Antibody substitutions against disease resistance protein At3g14460

Target, At3g14460 from Ziziphus jujuba var. spinosa: MESFPEGGLPSKLKGLLVSKCTSLIKNRNDWNLRALQALEFFDFRDDANVKSFPGKDLLPPTLTWLSIGPLASLKRLDMKELQQLTSLKCLIIKECPKLKKLPRLPASLTCLTINECPALKKRCQREKGKDWNIISHIPRIHIDHEPV

Starting antibody Fv, numbered sequentially along each chain: VH: EVQLQESGPSLVKPSQTLSLTCSVTGDAFEPYYWSWIRKFPGNKLEYMGYIAPFGLTLYHPSLKSRISITRDTSKNQHYLQLSSVTTEDTATYYCANESLRYWGEGTLVTVSA VL: DIVLTQSPATLSVTPGDSVSLSCRASQSISISLHWYQQKSHESPRLLIKYSSTLESGIPSRFSGSGSGTDFTLSINSVETEDFGMYFCQQSYESPYTFGGGTKLEIK

This is the structural model for those sequences.
């Protein structure tokens, strides 16, 4: 989905994939994703402009899976906003070449996948990486398609 | 290690639907994103689209009226359907993961009357 | 769509030569440029991700550089197993696109 649909989004929507749509970040109140009480999966991808994600009040707390990337300019994940995702089970970060470190992640998280994020991969190396203590408690971690 | 293999008919008549299967073996990366790519005669590669978790898809804009990518997670298989084919759809078809690190062997599909 | 132009189309060399392959993007793609090798009757093989990150298992004689619009794949001291096609690919924005390829062949 690349633009805001006329009439809004269906209230029973369980999954949403948004590609190449900077307007979602700029006009979040028009999209009103937080009103989607059934939304379980959100994928934000193929955006060249976003430097931080998700920003205030974008994502509903019903999410259980969050996937981001490719995001060519992403430098920062907002800790406060991610911590509000209290149902989040799986976080997938893929192809974010400028993302260099992780914030503290929600305690609910049981699955973390980091693929094709070279700067982040270095920081998340088992026991040696500067961000290892942030992720070491997560039961299932995959980096570049391999369990850690 | 992940292994991918394409299968399906090697000859399809114009106006018919091209249908291919990608079988995935090895370690499962949940959730999965799986891509289809084709290589035309003359070595031109085209990224056709992918399927994401929860059955969501993203297709190349020039193909979106004719393409369907689906999956059966119980069989570890992903499917490509391309309708209304012409001789210009003759190509070697590959399945791959989203980041294009793992590729299948490729299968040549010829569209000929 | 972002167009990737690879040059030269064909590069004829003797084993032991050092070579550079060029990929130019029609707009800035930051470092979101990847390199693949494809030998005859084989599938593409990922060599370099994000302009310069060498994939595990790829010989150190391969390297990549560049950002923005101009990217280079370098092979230091070409070996006989390196002959084949080389493609660049961008993941900066959808639809993802490939270059037309450079054929590396024996002189």
């Amino acid at each position: 989905m690349e633009s805001f649909p006329e009439g809004g989004l269906p209230s029973k929507l369980k999954g949403l994939l948004v590609s190449k749509c900077t307007s979602l970040i700029k006009n979040r109140n028009d999209w009103n994703l937080r009103a989607l009480q059934a939304l379980e999966f959100f994928d934000f991808r193929d955006d060249a402009n976003v430097k931080s994600f998700p920003g205030k009040d974008l994502l509903p707390p019903t999410l259980t899976w969050l996937s981001i990337g490719p995001l060519a300019s992403l430098k920062r994940l907002d800790m406060k906003e991610l911590q509000q995702l209290t149902s989040l089970k799986c976080l997938i970060i893929k192809e974010c070449p400028k993302l260099k470190k992780l914030p503290r992640l929600p305690a609910s998280l049981t699955c973390l996948t980091i693929n094709e994020c070279p700067a982040l991969k270095k920081r998340c190396q088992r026991e040696k990486g500067k961000d290892w203590n942030i992720i070491s408690h997560i039961p299932r971690i995959h980096i570049d398609h391999e369990p850690v | 290690e992940v292994q991918l293999q394409e299968s399906g008919p090697s000859l399809v008549k114009p106006s018919q639907t091209l249908s291919l299967t990608c079988s995935v073996t090895g370690d499962a990366f949940e959730p999965y994103y799986w891509s289809w790519i084709r290589k035309f005669p003359g070595n031109k590669l085209e990224y056709m689209g992918y399927i994401a978790p929860f059955g969501l898809t993203l297709y190349h804009p020039s193909l979106k009226s004719r393409i369907s990518i689906t999956r059966d997670t119980s069989k570890n298989q992903h499917y490509l359907q391309l309708s209304s084919v012409t001789t210009e759809d003759t190509a070697t078809y590959y399945c791959a993961n989203e980041s294009l690190r793992y590729w299948g062997e490729g299968t040549l599909v010829t569209v000929s009357a | 769509d972002i167009v990737l132009t690879q040059s030269p189309a064909t590069l004829s060399v003797t084993p032991g030569d050092s070579v550079s392959l060029s990929c130019r993007a029609s707009q800035s793609i930051s470092i979101s440029l990847h390199w693949y090798q494809q030998k005859s009757h084989e599938s593409p093989r990922l060599l370099i991700k994000y302009s310069s990150t060498l994939e595990s298992g790829i010989p150190s004689r391969f390297s990549g550089s560049g950002s923005g619009t101009d990217f280079t794949l370098s092979i230091n001291s070409v070996e006989t197993e390196d002959f084949g096609m080389y493609f660049c690919q961008q993941s900066y924005e959808s639809p993802y696109t490939f270059g037309g390829g450079t054929k590396l062949e024996i002189k």

All structures and effects on binding here are a prediction model's plausible guesses, not measurements.

1. Problem: Heavy-chain proline 31 lacks steady contacts; light-chain serine 30 grazes target Lys98. Would you expect changing them to asparagine and aspartate, respectively, to loosen the binder's hold? Solution: No, the predicted hold tightens, and this becomes the template, the best design so far. Asp30 forms a salt bridge with target Lys98, the likelier contributor since Asn31 makes no steady contact.

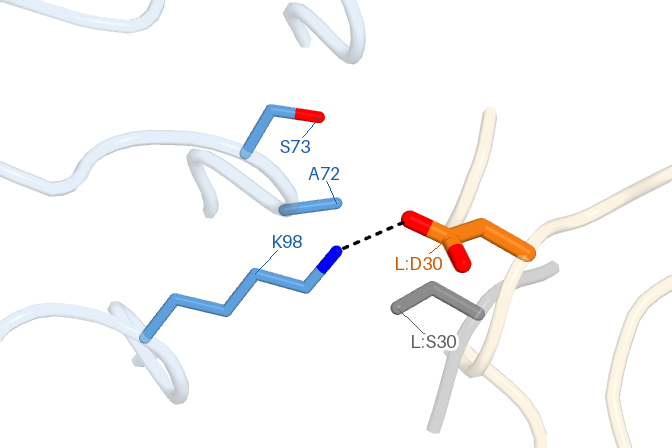
Light-chain serine 30 (old, gray) to aspartate (new, orange), with target Ala72, Ser73 and Lys98 (blue). Each close-up shows one of several predicted models, with close polar atoms joined by dashes; the discussion ignores those that don't recur across predictions.

2. Problem: Heavy-chain phenylalanine 54, against target Glu40, Phe41 and Trp65, becomes tryptophan; heavy-chain leucine 58, grazing target Leu17 and Ser19, becomes alanine; light-chain tyrosine 96, hydrogen-bonded to target Arg45 and Asp46, becomes leucine. Would this variant lose grip? Solution: Yes, its modelled grip loosens. The pose shifts, Trp54 leaves target Glu40 and Trp65 for Lys14 through Leu16, and the other two positions lose contact. Leucine's inability to replace tyrosine's hydrogen bonds may contribute.

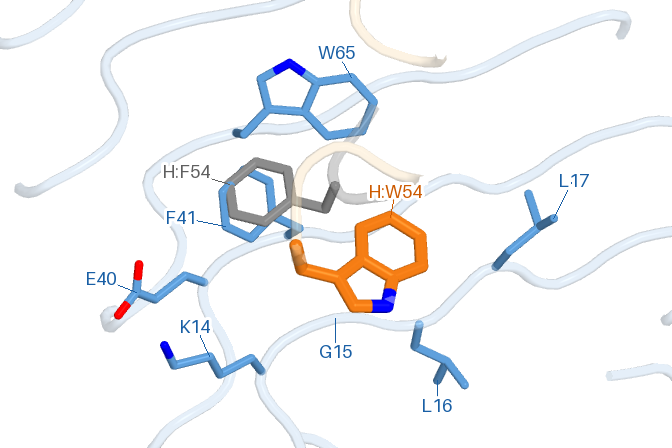
Heavy-chain phenylalanine 54 to tryptophan, with target Lys14, Phe41 and Trp65.

3. Problem: Light-chain isoleucine 31 and tyrosine 92 rest on target Pro97 and Ala48. Will changing them to leucine and arginine, respectively, strengthen engagement? Solution: No, predicted engagement is far weaker. In a shifted pose, Leu31 loses contact and Arg92 only brushes target Asp46, suggesting that the former nonpolar contacts help seat the light chain.

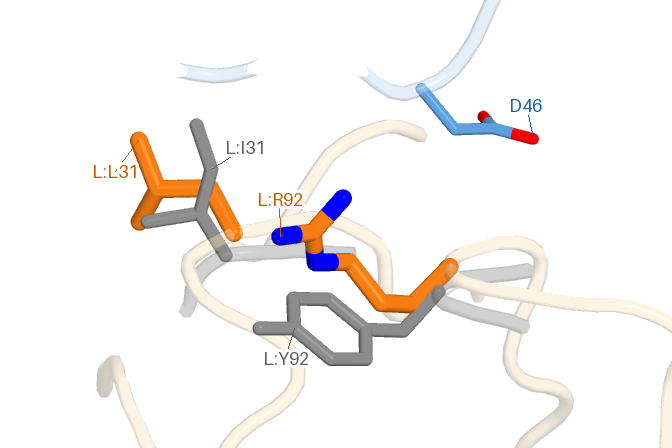
Light-chain tyrosine 92 to arginine and isoleucine 31 to leucine, with target Asp46 and the template overlaid on the variant's pose.

4. Problem: Heavy-chain proline 53, against target Phe41 and Trp65, and light-chain serine 94, skimming target Ser19, Lys20 and Asp46, both become leucine. Identify the impact on binding. Solution: Computed strength decreases sharply. Leu94 meets target Asp46, but Leu53 has no steady contact, and heavy-chain Phe54 and Leu56 lose some packing. That hydrophobic loop may be unseated, though either substitution could be responsible.

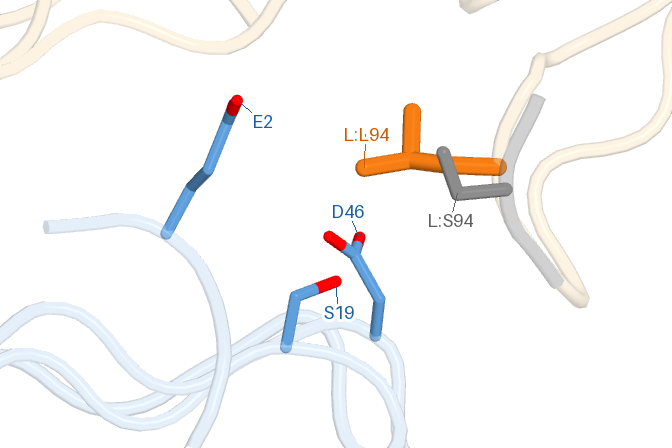
Light-chain serine 94 to leucine, with target Glu2, Ser19 and Asp46.

5. Problem: Heavy-chain asparagine 31, without steady contacts, becomes lysine; heavy-chain leucine 58, grazing target Leu17 and Ser19, becomes isoleucine; light-chain serine 91, grazing target Glu95, becomes glutamine. Is this worth pursuing? Solution: No, predicted binding is worse. Lys31 stays unengaged, Gln91 brushes target Asp46, and Ile58 meets target Leu17. Heavy-chain Tyr50 and Leu56 lose that same leucine, perhaps a poor exchange.

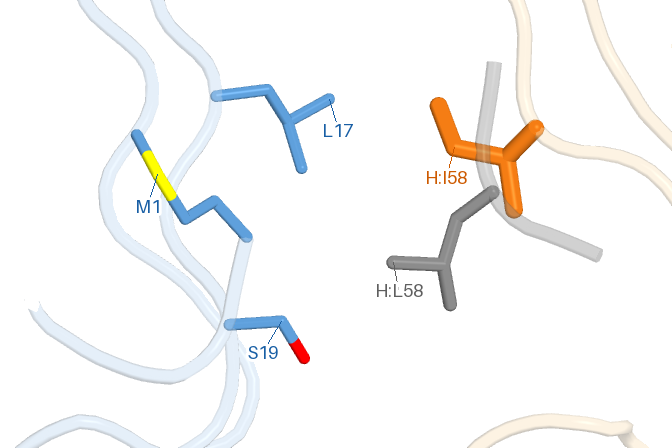
Heavy-chain leucine 58 to isoleucine, with target Met1, Leu17 and Ser19.

6. Problem: Heavy-chain tyrosine 102, against target His145, becomes aspartate; light-chain isoleucine 31, against target Pro97, becomes tyrosine. Relative to the template, should binding rise or fall? Solution: It is expected to fall steeply. Neither replacement keeps contact, and light-chain Tyr96 loses its hydrogen bond to target Arg45. Aspartate lacks a ring for packing, while tyrosine may be too bulky.

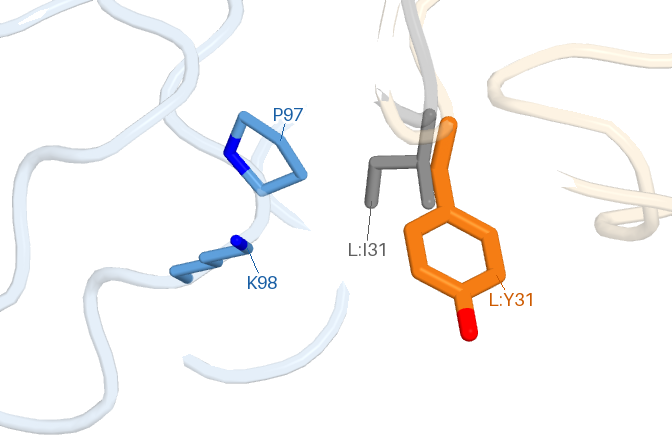
Light-chain isoleucine 31 to tyrosine, with target Pro97 and Lys98.

7. Problem: Heavy-chain proline 53 (on target Phe41 and Trp65) and light-chain tyrosine 96 (bonded to target Arg45 and Asp46) become arginine; light-chain aspartate 30 (paired with target Lys98) becomes lysine. Would you expect a looser hold? Solution: Yes, far looser in the model. Arg53 retains target Trp65, Arg96 forms salt bridges with target Asp46 and Glu95, and Lys30 hydrogen-bonds to target Ser73. However, the latter two approach target Arg45 and Lys98, so repulsion may outweigh these gains.

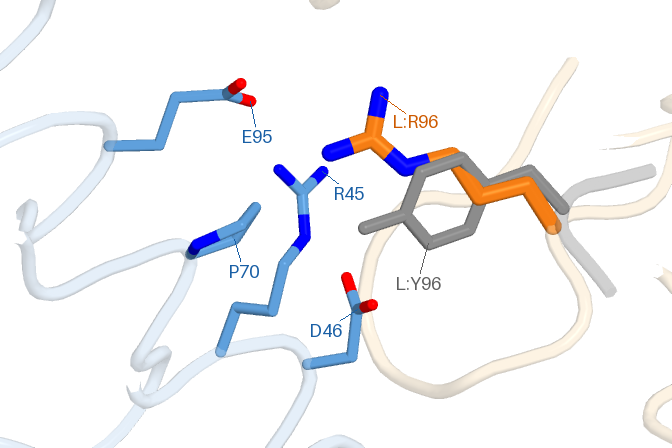
Light-chain tyrosine 96 to arginine, with target Arg45, Asp46 and Glu95.

8. Problem: Heavy-chain tyrosine 32, without steady contacts, becomes serine; light-chain lysine 49, salt-bridged to target Glu95 and touching Glu116, becomes asparagine. Would this variant lose grip? Solution: Yes, its predicted grip loosens. Ser32 remains unengaged and Asn49 merely grazes target Glu116. Losing a positive charge beside this acidic patch is the likely cost.

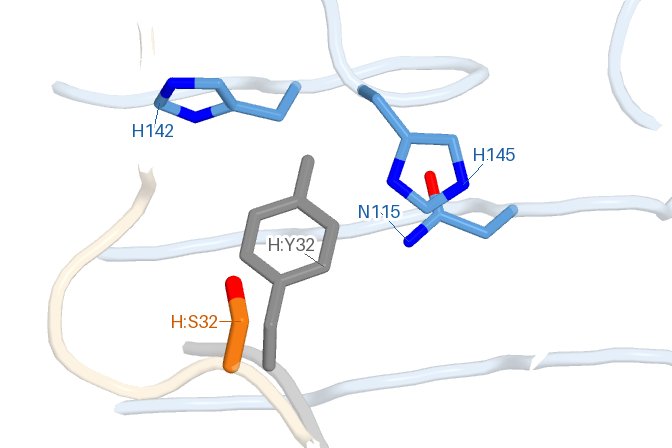
Heavy-chain tyrosine 32 to serine, with target Asn115, His142 and His145.

9. Problem: Heavy-chain alanine 52, grazing target Leu17, becomes tyrosine; heavy-chain phenylalanine 54, on target Glu40, Phe41 and Trp65, becomes histidine; light-chain tyrosine 92, on target Ala48, becomes arginine. Will the binder engage more strongly? Solution: No, computed engagement is much weaker. The binder cannot be placed reliably, so contacts offer no explanation.

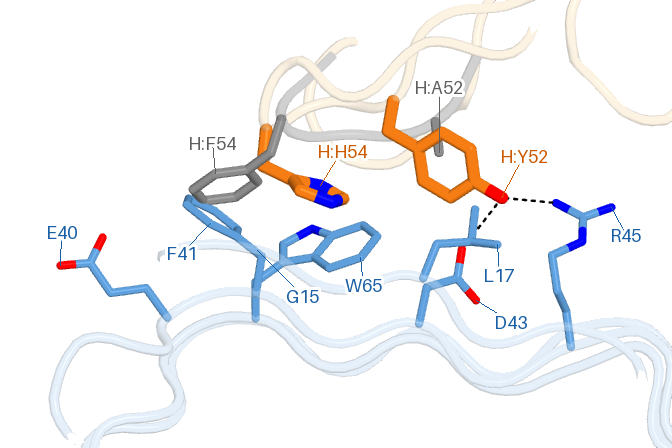
Heavy-chain phenylalanine 54 to histidine and alanine 52 to tyrosine, with target Leu17, Phe41 and Trp65.

10. Problem: Heavy-chain tyrosine 33, hydrogen-bonded to target Asp43 and Ser67, becomes arginine; heavy-chain proline 53, on target Phe41 and Trp65, becomes threonine; light-chain isoleucine 31, on target Pro97, becomes serine. Identify the impact on binding. Solution: Predicted strength decreases greatly. No trustworthy pose emerges, leaving the cause unresolved.

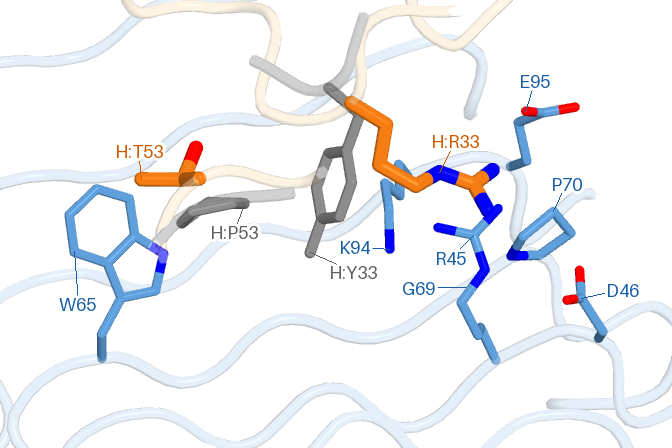
Heavy-chain tyrosine 33 to arginine and proline 53 to threonine, overlaid on the template's pose, with target Arg45, Trp65 and Lys94.

11. Problem: Heavy-chain asparagine 31, without steady contacts, reverts to proline; light-chain serine 32, grazing target Ala72, becomes asparagine; light-chain tyrosine 96, bonded to target Arg45 and Asp46, becomes tryptophan. Is this worth pursuing? Solution: No, modelled binding is far worse. Pro31 meets target Trp65 and Ile92, Asn32 meets target Ala72, and Trp96 meets target Pro70. This packing apparently cannot offset the lost hydrogen bonds and reduced contact at heavy-chain Pro53 and Phe54.

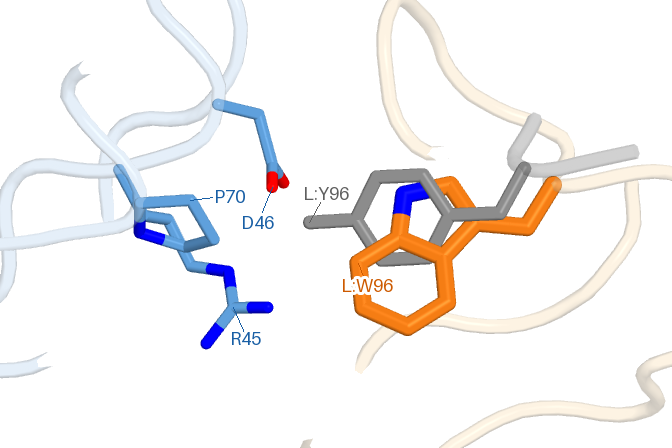
Light-chain tyrosine 96 to tryptophan, with target Arg45, Asp46 and Pro70.

12. Problem: Light-chain serine 32 and threonine 53 graze target Ala72 and Pro118. Would changing them to lysine and glutamate, respectively, raise or lower binding? Solution: Lower it, the model predicts. Lys32 pairs with target Asp46, Glu53 loses contact, and the pose shifts. The new salt bridge may pull the binder out of register, as heavy-chain Tyr33 loses its bond to target Ser67.

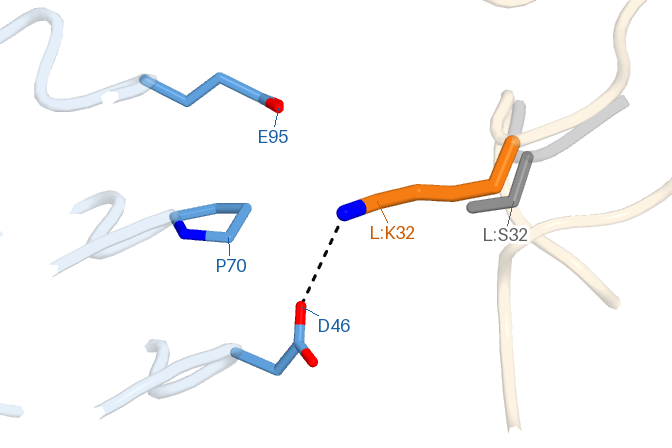
Light-chain serine 32 to lysine, with target Asp46, Pro70 and Glu95 and the template overlaid on the variant's pose.

13. Problem: Heavy-chain asparagine 31, without steady contacts, becomes threonine; light-chain tyrosine 96, bonded to target Arg45 and Asp46, becomes tryptophan. Would you expect a looser hold? Solution: Yes, the predicted hold loosens. Thr31 stays unengaged and Trp96 rests on target Pro70. With other contacts intact, the missing tyrosine hydroxyl is the likeliest cause.

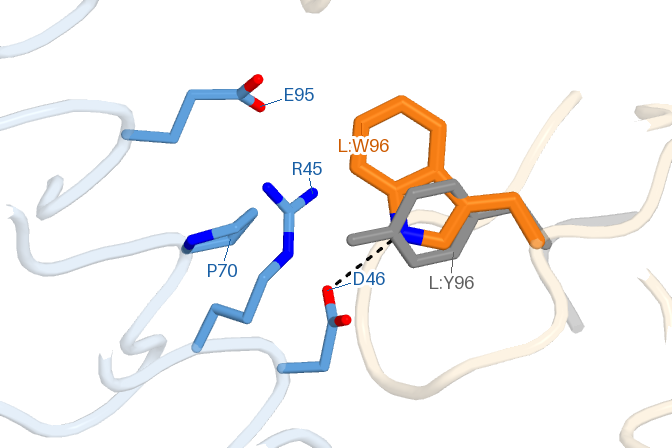
Light-chain tyrosine 96 to tryptophan, with target Arg45, Asp46, Pro70 and Glu95.

14. Problem: Heavy-chain tyrosine 32, without steady contacts, becomes glutamate; heavy-chain proline 53, on target Phe41 and Trp65, becomes leucine; light-chain glutamate 55, near target Glu116, becomes methionine. Would this variant lose grip? Solution: No, its computed grip tightens, making it the template. Glu32 hydrogen-bonds to target His145, neutral Met55 grazes target Glu116, and heavy-chain Asn31 now bonds to target Thr113. Unlike in trial 4, Leu53 keeps both aromatic partners, so context seems important. Added hydrogen bonds and relieved repulsion plausibly help, though no substitution is isolated.

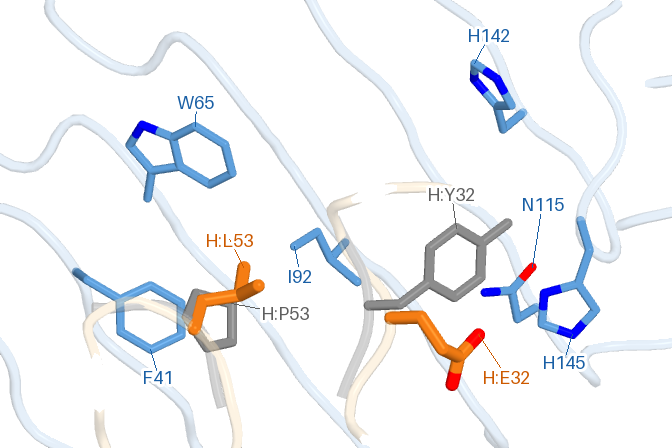
Heavy-chain tyrosine 32 to glutamate and proline 53 to leucine, with target Phe41, Trp65 and His145.

15. Problem: Heavy-chain tyrosine 50, touching target Leu17 and hydrogen-bonded to Arg45, becomes phenylalanine; heavy-chain leucine 58, grazing target Leu17 and Ser19, becomes serine; light-chain serine 32, grazing target Ala72, becomes leucine. Will the binder engage more strongly? Solution: Yes, predicted engagement strengthens, and all three substitutions are kept. Phe50 retains both partners without the hydrogen bond, Ser58 loses contact, and Leu32 settles against target Ala72. Light-chain Tyr50 gains target Pro118 and a bond to the target's Glu116 backbone, so better light-chain seating may explain the gain.

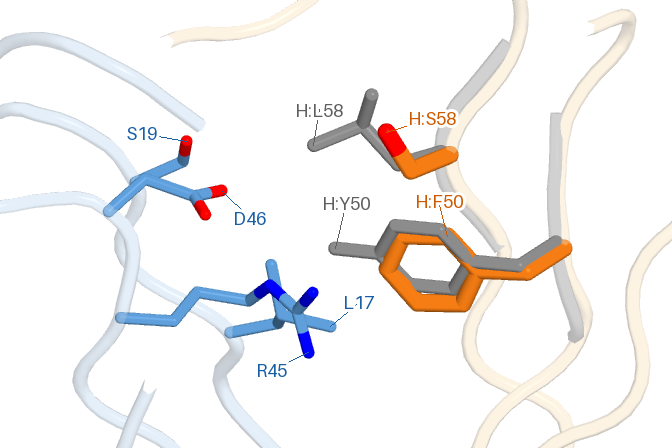
Heavy-chain tyrosine 50 to phenylalanine and leucine 58 to serine, with target Leu17, Ser19 and Arg45.

The best design combines trials 1, 14 and 15 and is predicted to bind far better than the start: VH: EVQLQESGPSLVKPSQTLSLTCSVTGDAFENEYWSWIRKFPGNKLEYMGFIALFGLTSYHPSLKSRISITRDTSKNQHYLQLSSVTTEDTATYYCANESLRYWGEGTLVTVSA VL: DIVLTQSPATLSVTPGDSVSLSCRASQSIDILLHWYQQKSHESPRLLIKYSSTLMSGIPSRFSGSGSGTDFTLSINSVETEDFGMYFCQQSYESPYTFGGGTKLEIK

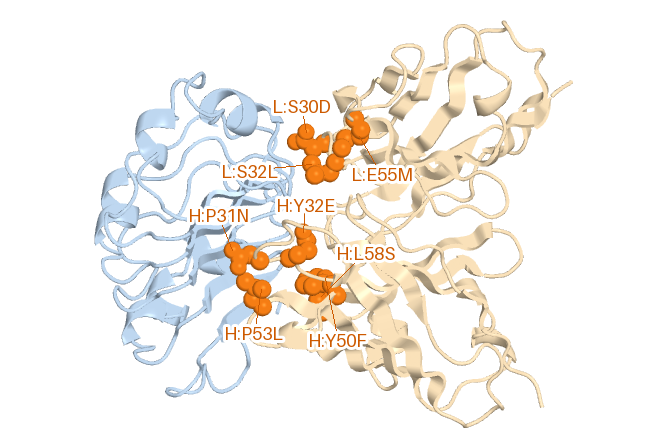
The final complex, with the target pale blue, the binder pale orange and substituted side chains as orange spheres.

On the heavy chain, the predictions favor hydrophobic residues at 50, 53, 54 and 56 over target Leu17, Phe41 and Trp65. The favored interface also keeps Tyr33 bonded to target Asp43 and Ser67, Glu98 paired with target Arg45 and Lys94, and Glu32 and Tyr102 against target His145.

On the light chain, they favor Tyr96 for hydrogen bonding to target Arg45 and Asp46, and Ile31, Leu32, Tyr50 and Tyr92 around the target's alanines and prolines. Preferred charges complement the target: negative at 30 for target Lys98, positive at 49 for target Glu95, and neutral at 55 beside target Glu116.

Although substitutions were only tested in groups, the predictions argue against replacing light-chain Ile31, Tyr92 or Tyr96, putting lysine at light-chain 30 or 32, or making heavy-chain 53 or 54 polar.